# Reviewing an antibody Fv against a Hymenobacter cyclic nucleotide-binding domain

A helical arginine, lying between the antibody's heavy and light chains, was the most distinctive residue of this site. The target was a cyclic nucleotide-binding domain-containing protein from Hymenobacter. All structures were predicted, and each effect came from comparing those models rather than from measurement.

Target sequence: MSHHAAPATIPYLERIAVLQRTALFAATPANVLGAIVPIMKEVAFRAGEAIFEKGDLGASLFIVHSGEVVIFNGAQHLATFRAGNFFGELALLDAEPRSAAAVARGPVVALRLDQDDFYDVMEERGEVLRNVLRVLCQRLRRQNETTAAAPLAAIDN

Starting Fv: VH: QVQLQQSGPELVKPGASVKISCKASGYTSDDAWVNWVKQRPGQGLEWIGRIYPSNGQTNYSEKFKGKATLTADKSSSTAYMHLSSLTSVDSAVYFCARLELDLYGSSDKEYWGQGTSVTVSS VL: DILLTQSPAILSVSPGERVSLSCRASQSVGSFLHWYQQRTNGSPRPLIKYATTLESGIPSRFSGSGSGTDFTLNINSVESEDIADYFCQQTLPPPFTFGAGTKLELK

Backbone model:
């Protein structure tokens, strides 16, 4: 844990690739993503450690680099996430309380993207904000047009 | 459920061009990459490139720059690959693969077309 | 370009055996390694995404492990329907290269 806090161990190219896995960032040019990567923080959790609890005012997205994260709503297991998986992505855009808990099953290394840092990037680069808004509007229109919405796994995943 | 239908087999002469289509049907998302893959008989898989139909962004393998051109028609959910200046080494089965992205990245889905055989003979 | 080396090239097994297929990358690909099954005359079928995540609809006898440069696909108890070619692919940097494959066959 403490030795992971000093130097970043997850390389730049891998961070770019993880961002490009989401609809939010998939078509974002690499030079624009280069503004986001430096604000991502490598964080580590011990086995059994809570990453966040239900009801927490969380404003961070987490990307699992190694290990397993389990998502609970009370006693109900909702999901297990592993290397390359995301959770908490919607927290980049709003400040709603966490609807579930996220717990490290074993040791976990993750990348954290904080909402405040992300907003600072959007203020400096308006094209990032416009692209994010465009993607979210497209998703909202598509969900409004269908009766069978996909589960919102990433919010609490 | 998304299904990918590719255009039918092509038999062509050296120096000709072909345009292969890949049509997605069912409930589809604008948030998807369409990848193209080559497989020569009895050989492995080669990645050609990909296109993001919603904005036309492409990435190509260097080997296929100048050979393949990827386009998409978002309104018909159809991606295209144009292969130019065909020679015998271009004889292969060509696959499209659609990677539909989840907003959150946790539940992306991948679908493959049935393949399109291209035969170049003199 | 990242080279993916799969071994063995051909693996002959009896039904019910546990098998392990190897994929090694020439440089780290993190968790961006995926496994596909391809039956004769068929399209590649996604099996495992991101090294360890089982695709929807894939039997639980399949599993993946590894990160960085060394990856393994396991089949806990081989069934006759598992006879196919198996490919790994990396998707960290373009070009998104494939391994040459492992052919799984019955004795």
């Amino acid at each position: 844990m403490s030795h992971h806090a000093a130097p970043a161990t997850i390389p730049y190219l891998e961070r770019i690739a993880v961002l490009q896995r989401t609809a939010l960032f998939a078509a974002t040019p690499a030079n624009v993503l280069g503004a986001i990567v430096p604000i991502m923080k490598e964080v580590a959790f011990r086995a059994g450690e809570a990453i966040f609890e239900k009801g927490d005012l969380g404003a961070s997205l987490f990307i699992v680099h190694s290990g397993e994260v389990v998502i609970f709503n009370g006693a109900q297991h909702l999901a297990t996430f592993r290397a390359g998986n995301f959770f908490g992505e919607l927290a980049l855009l709003d400040a709603e309380p966490r609807s579930a808990a996220a717990v490290a099953r074993g040791p976990v290394v993750a990348l954290r993207l904080d909402q405040d840092d992300f907003y600072d990037v959007m203020e400096e680069r308006g094209e990032v904000l416009r692209n994010v808004l465009r993607v979210l509007c497209q998703r909202l229109r598509r969900q409004n047009e269908t009766t069978a919405a996909a589960p919102l796994a990433a919010i609490d995943n | 459920q998304v299904q990918l239908q590719q255009s039918g087999p092509e038999l062509v002469k050296p120096g000709a061009s072909v345009k292969i289509s890949c049509k997605a049907s069912g409930y589809t998302s604008d948030d998807a990459w369409v990848n193209w893959v080559k497989q020569r008989p009895g050989q492995g898989l080669e990645w050609i490139g990909r296109i993001y139909p919603s904005n036309g962004q492409t990435n190509y393998s260097e080997k296929f720059k100048g050979k393949a051109t990827l386009t998409a028609d978002k309104s018909s959910s159809t991606a295209y690959m144009h292969l130019s200046s065909l020679t015998s080494v271009d004889s292969a089965v060509y696959f499209c693969a659609r990677l539909e992205l989840d907003l959150y990245g946790s539940s992306d889905k991948e679908y493959w077309g049935q393949g399109t055989s291209v035969t170049v003979s003199s | 370009d990242i080279l993916l080396t799969q071994s063995p090239a051909i693996l002959s097994v009896s039904p019910g055996e546990r098998v392990s297929l190897s994929c090694r990358a020439s440089q780290s690909v993190g968790s961006f390694l995926h496994w596909y099954q391809q039956r004769t005359n068929g399209s590649p079928r996604p099996l495992i995404k991101y090294a360890t995540t089982l695709e929807s609809g894939i039997p639980s006898r399949f599993s993946g492990s590894g990160s960085g440069t060394d990856f393994t696909l396991n089949i806990n108890s081989v069934e006759s329907e598992d006879i196919a070619d198996y490919f790994c692919q990396q998707t960290l940097p373009p070009p998104f290269t494939f391994g040459a494959g492992t052919k799984l066959e019955l004795k």

Numbering ran sequentially along each chain, not by an antibody scheme. Binder residues are labelled heavy or light, and unlabelled residues belong to the target. Each variant was made from, and compared with, the best design so far, called the parent.

At the start, that arginine, Arg21, met heavy Leu101 and Gly105 and light Phe32 and Tyr50. Heavy Asp30, Asp31 and Asp102 paired with Arg139 or Arg142, while CDR-L3 covered Leu13 and Glu14.

## 1. Heavy L101V, light P93D

Computationally, the binder carrying heavy L101V and light P93D bound less favorably than the parent, which was kept. Heavy Leu101 had rested against Arg21, Thr22, Ala23 and Ala26, and light Pro93 against Leu13. The variant could not be placed reliably. Valine's shorter reach, or a carboxylate beside nonpolar Leu13, may have been responsible.

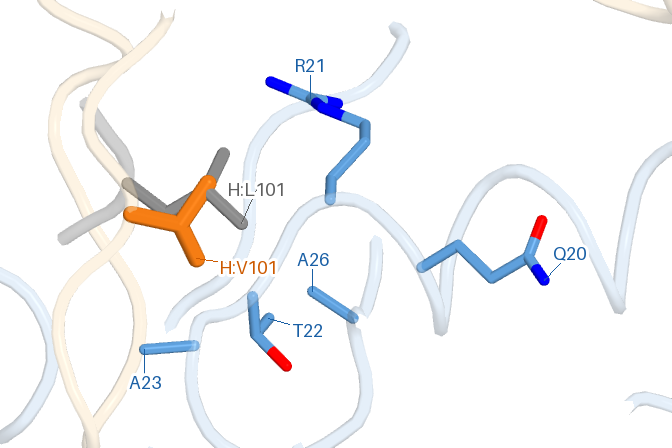
Heavy L101V, laid onto the parent's pose near Arg21, Thr22, Ala23 and Ala26, with the old side chain gray, the new one orange and target residues blue. Only one of the repeated predictions is pictured each time, with dashes for its possible hydrogen bonds; the discussion ignores those that don't recur across predictions.

## 2. Heavy S29K and Y104V, light L92R

For heavy S29K and Y104V with light L92R, the predicted result was a large loss of binding, and the parent stayed. No dependable complex emerged. Heavy Tyr104 had contacted Glu89, Leu90 and Ala154, a span valine would struggle to cover. Lysine at heavy 29 brought positive charge near Arg139 and Arg142, and arginine replaced light Leu92 beside Leu13 and Glu14. Any of these could have hurt.

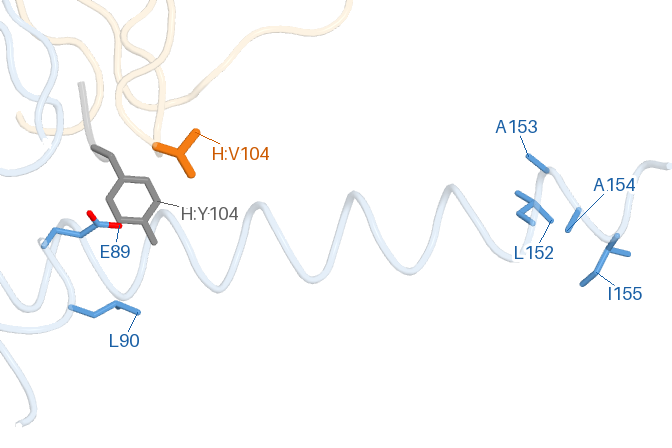
Heavy Y104V, with Glu89, Leu90 and Ala154 among the target residues drawn.

## 3. Light L92I and P93V

Introduced together, light L92I and P93V improved predicted binding, and this variant became the parent. Light Ile92 still met Leu13 and Glu14, and light Val93 still met Leu13, so branched nonpolar side chains plausibly suited this helix face. Elsewhere, heavy Asp30 settled against Arg142, heavy Leu101 lost Arg21 and Thr22, and heavy Leu103 lost Leu24. The contacts offered no clear reason for the gain.

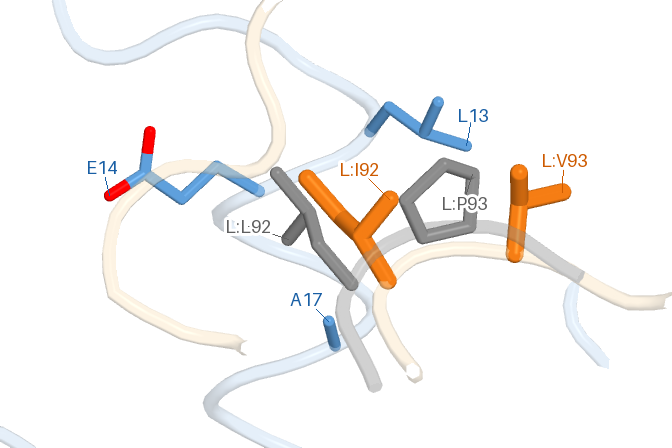
Light L92I and P93V beside Leu13, Glu14 and Ala17.

## 4. Heavy S54E and Y104F

Relative to the parent, heavy S54E with Y104F seemed to disfavor the modelled complex, and the pair was not adopted. Heavy Ser54 had only grazed Gln138, whereas glutamate hydrogen-bonded to it and formed a salt bridge with Arg134. Heavy Tyr104, by now just brushing Phe86 and Asn157, gave way to a phenylalanine against Leu90 and Arg139. These apparently useful contacts did not explain the loss.

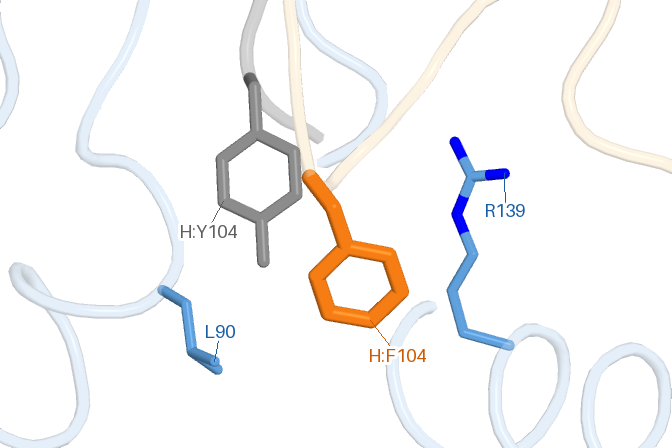
Heavy Y104F near Leu90 and Arg139, with the parent laid onto the variant's pose.

## 5. Heavy S29E, W33F and N55E, light F32Y

Engineered into the parent, heavy S29E, W33F and N55E with light F32Y left predicted binding about the same, so the parent remained. Heavy Glu55 gained a salt bridge with Arg134. Light Tyr32 kept the ring's contacts with Ala17, Val18 and Arg21 and added a hydrogen bond to the Val18 backbone. Heavy 33 exchanged Ala27 for Ala26, and heavy Glu29 found no stable partner. The cost of desolvating new polar groups may have offset their bonds.

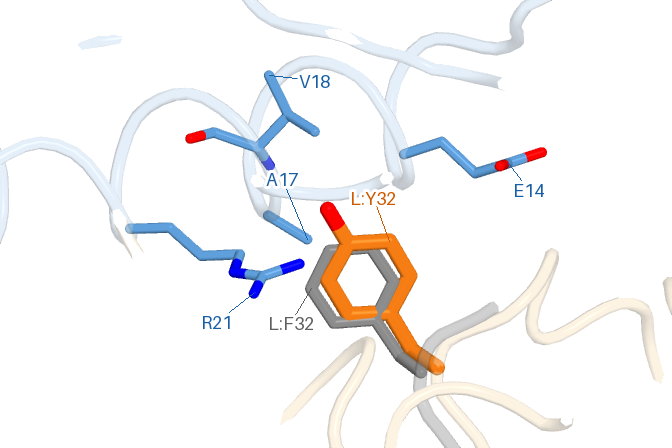
Light F32Y among Glu14, Ala17, Val18 and Arg21.

## 6. Heavy S54L and L103Y, light V93M

Heavy S54L and L103Y with light V93M strongly disfavored computed binding and were dropped. All three enlarged a side chain, and the variant's placement was uncertain. Heavy Leu103 had lain loosely among Ala23, Glu89 and Arg139, where tyrosine may not have fitted. Leucine near polar Gln138 and methionine at Leu13 were also possible causes.

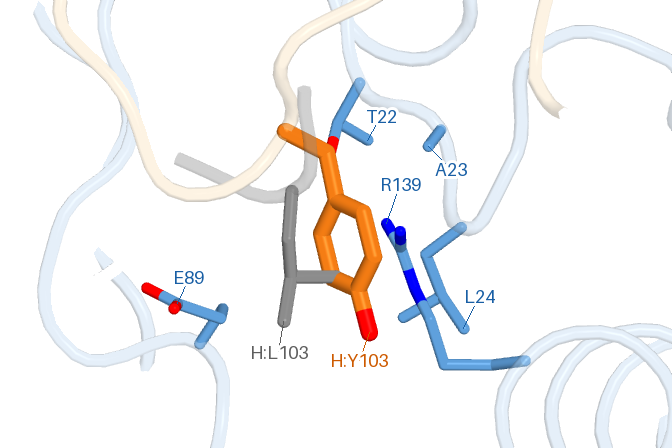
Heavy L103Y, laid onto the parent's pose near Ala23, Leu24, Glu89 and Arg139.

## 7. Heavy Y27W, Y104H and S106R

In the model, the binder carrying heavy Y27W, Y104H and S106R bound far less favorably, leaving the parent in place. The original residues had made only glancing contacts: heavy Tyr27 with Arg142, heavy Tyr104 with Phe86 and Asn157, and heavy Ser106 with Asn85 and Asn157. No trustworthy arrangement was found for the variant. Another positive charge facing this arginine-rich surface was one plausible liability.

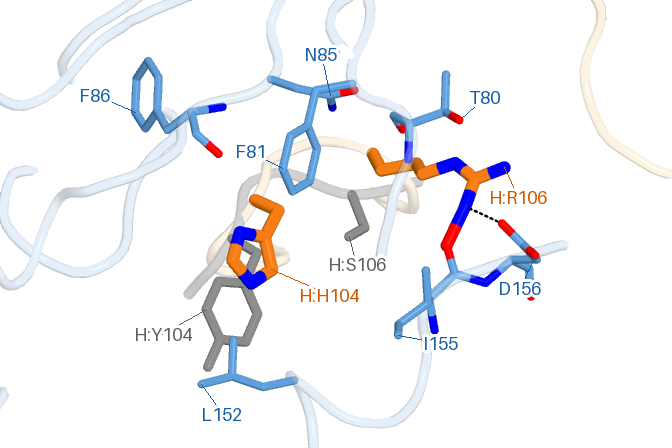
Heavy Y104H and S106R near Thr80, Phe81, Asn85 and Phe86.

## 8. Heavy S54E, Q57N and Y104F, light T53E

For heavy S54E, Q57N and Y104F with light T53E, the result was a predicted gain in binding, and all four were carried forward. The pose shifted. Heavy Glu54 and Asp31 paired with Arg134, and heavy Phe104 lay against Arg139 and Arg142. Heavy Asn57 hydrogen-bonded to the backbone of Ala27, a residue glutamine had merely touched. Light Glu53 formed a salt bridge with Arg21, where threonine had lacked a partner.

Variant 4 had carried S54E and Y104F on the same parent, so adding Q57N, T53E or both turned that loss into a gain, perhaps by supporting the new pose.

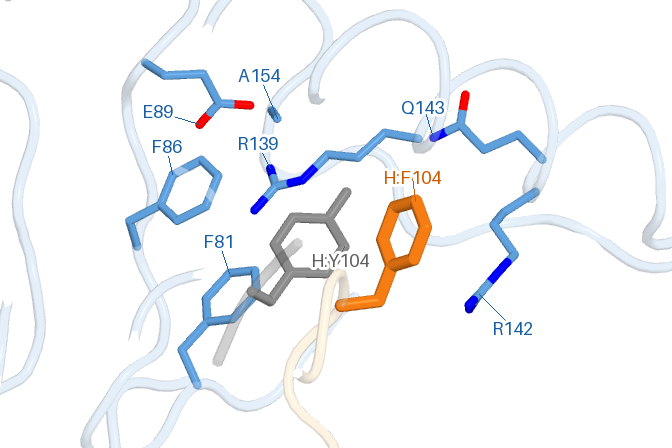
Heavy Y104F with Phe86, Arg139, Arg142 and Gln143.

## 9. Heavy D102P and S106E, light G30P

Heavy D102P and S106E with light G30P were a predicted improvement for binding and gave the next parent. Heavy Ser106 had skimmed Arg82 and Asn85; glutamate formed a salt bridge with Arg142 while its backbone hydrogen-bonded to Asn85. Heavy Pro102, like the aspartate before it, touched the target only lightly and may have stiffened CDR-H3. Light Pro30 replaced a backbone hydrogen bond to Glu14 with packing. The gain came although light Glu53 lost its Arg21 salt bridge, light Ile92 left Leu13 and heavy Leu101 left Ala23.

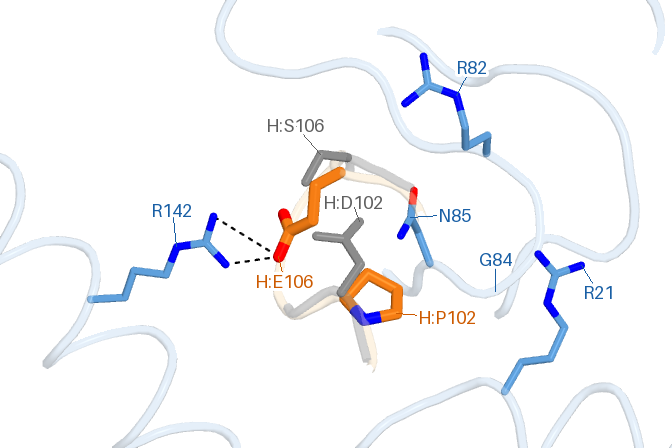
Heavy S106E and D102P near Arg21, Arg82, Gly84, Asn85 and Arg142.

## 10. Heavy N57D and D108E, light P30Y

Relative to the parent, heavy N57D and D108E with light P30Y appeared to disfavor complex formation sharply; the model gave no reliable placement, and none was kept. Aspartate lacked the amide donor with which heavy Asn57 probably bonded to the Ala27 backbone. Glutamate lengthened heavy Asp108, possibly disturbing its salt bridge with Arg21, and tyrosine at light 30 may have crowded Glu14.

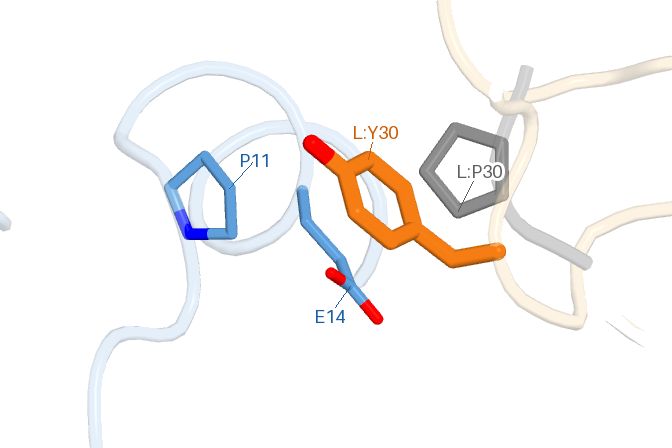
Light P30Y beside Pro11 and Glu14.

## 11. Heavy E54L, F104L and E106F, light Y50S

Heavy E54L, F104L and E106F with light Y50S loosened predicted binding, and the parent was retained. Heavy Leu104 kept the contacts with Arg139, Arg142 and Gln143. However, heavy Leu54 touched Arg134 without a salt bridge, heavy Phe106 lost the one to Arg142, and light Ser50 gave up tyrosine's packing and hydrogen bond with Arg21. Removing these arginine partners probably outweighed heavy Tyr27's new hydrogen bonds to Arg142 and Glu145.

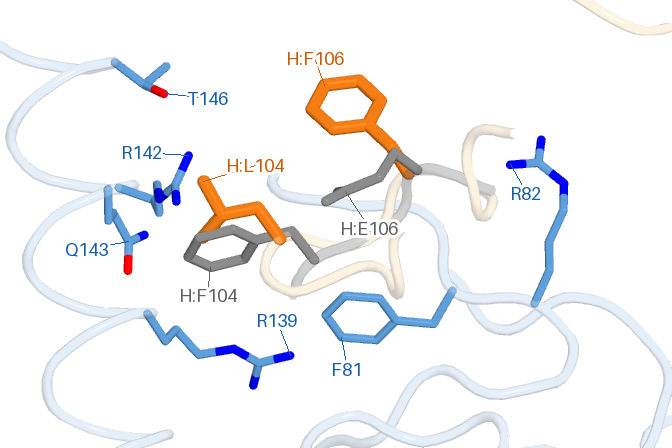
Heavy F104L and E106F near Arg82, Arg139, Arg142 and Gln143.

## 12. Heavy D30S and N55D, light E53D

Applied to the parent, heavy D30S and N55D with light E53D markedly disfavored predicted binding and were discarded. Heavy 30 lost a faint contact with Arg134, heavy 55 still grazed Ala27, and the shorter light Asp53 no longer reached Arg21 or Ala83. Heavy Glu106 also lost its salt bridge with Arg142. Poorer charge matching may have contributed, but these modest changes did not account for so large a loss.

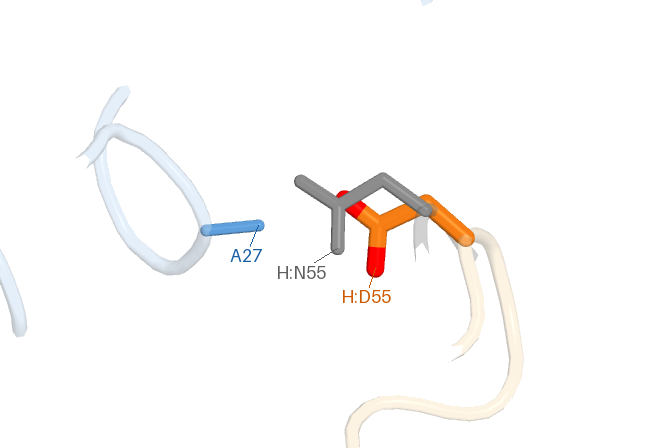
Heavy N55D beside Ala27.

## 13. Heavy L101G and G105D, light P30K and V93L

Computationally, the binder carrying heavy L101G and G105D with light P30K and V93L bound much less favorably, and the parent stood. Its position on the target was unresolved. Glycine removed the heavy Leu101 side chain from Arg21, while aspartate may have strained the loop at heavy Gly105, whose backbone had bonded to Arg82. The light substitutions, at Glu14 and Leu13, could not be judged separately.

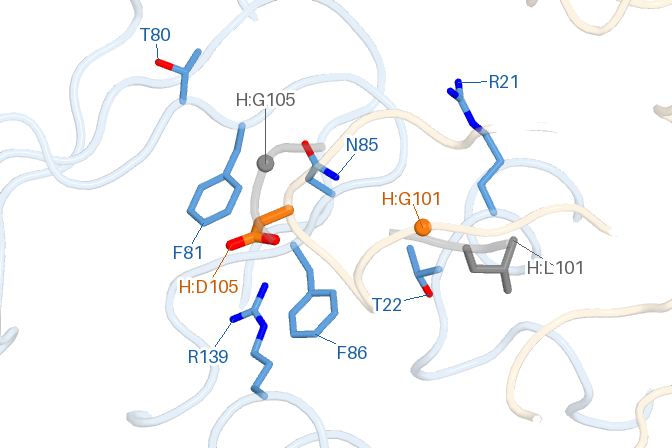
Heavy L101G and G105D, laid onto the parent's pose near Arg21, Thr22, Asn85 and Phe86.

## 14. Heavy P53V, light P30G and F32L

For heavy P53V with light P30G and F32L, the predicted result was a gain in binding, and the variant was adopted. Light Leu32 met Glu14 instead of phenylalanine's Ala17, Val18 and Arg21, and the restored light Gly30 only brushed Glu14. Heavy 53 had no steady contact before or after, so any effect there was probably indirect. Heavy Tyr27 gained Arg142 and Glu145, and heavy Leu101 regained Thr22, while heavy Trp33 lost Ala26 and heavy Gly105 lost Arg82. A small resettling of the interface may have helped.

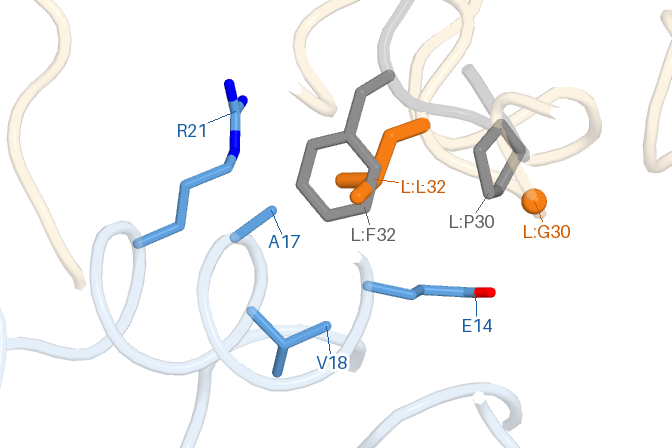
Light F32L and P30G near Glu14, Ala17, Val18 and Arg21.

## The resulting design and what the site favored

Variant 14 was the best overall, with a confidently modelled interface and far better predicted binding than the start. It carried heavy P53V, S54E, Q57N, D102P, Y104F and S106E, and light F32L, T53E, L92I and P93V.

Final Fv: VH: QVQLQQSGPELVKPGASVKISCKASGYTSDDAWVNWVKQRPGQGLEWIGRIYVENGNTNYSEKFKGKATLTADKSSSTAYMHLSSLTSVDSAVYFCARLELPLFGESDKEYWGQGTSVTVSS VL: DILLTQSPAILSVSPGERVSLSCRASQSVGSLLHWYQQRTNGSPRPLIKYATELESGIPSRFSGSGSGTDFTLNINSVESEDIADYFCQQTIVPPFTFGAGTKLELK

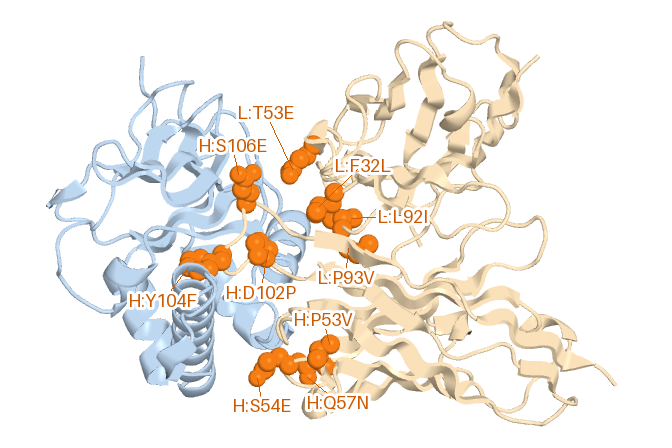
The whole final complex, with the target pale blue, the binder pale orange and side chains that differ from the start as orange spheres.

The predictions favored acidic partners for the target's arginines: heavy Asp31 and Glu54 at Arg134, heavy Asp108 at Arg21, and heavy Glu106 and light Glu53, both finally at Arg82. Arg21 was also held by heavy Leu101 and by hydrogen bonds from light Tyr50 and Thr91. Aromatic heavy Tyr27 and Phe104 suited Arg142, while aliphatic light Leu32, Ile92 and Val93 suited the Leu13–Glu14 patch. Heavy Trp33 and Arg50 supplied hydrogen bonds to Gln20, heavy Asn55 to the Ala27 backbone, and the CDR-H3 backbone to Arg82, Asn85 and Arg139.

The predictions disfavored variants that added positive charge, shortened heavy Leu101, enlarged heavy Leu103, put charged residues beside Leu13 or stripped the arginines of their partners. Because substitutions always came in groups, these preferences remained inferences, and an extra salt bridge did not guarantee better predicted binding.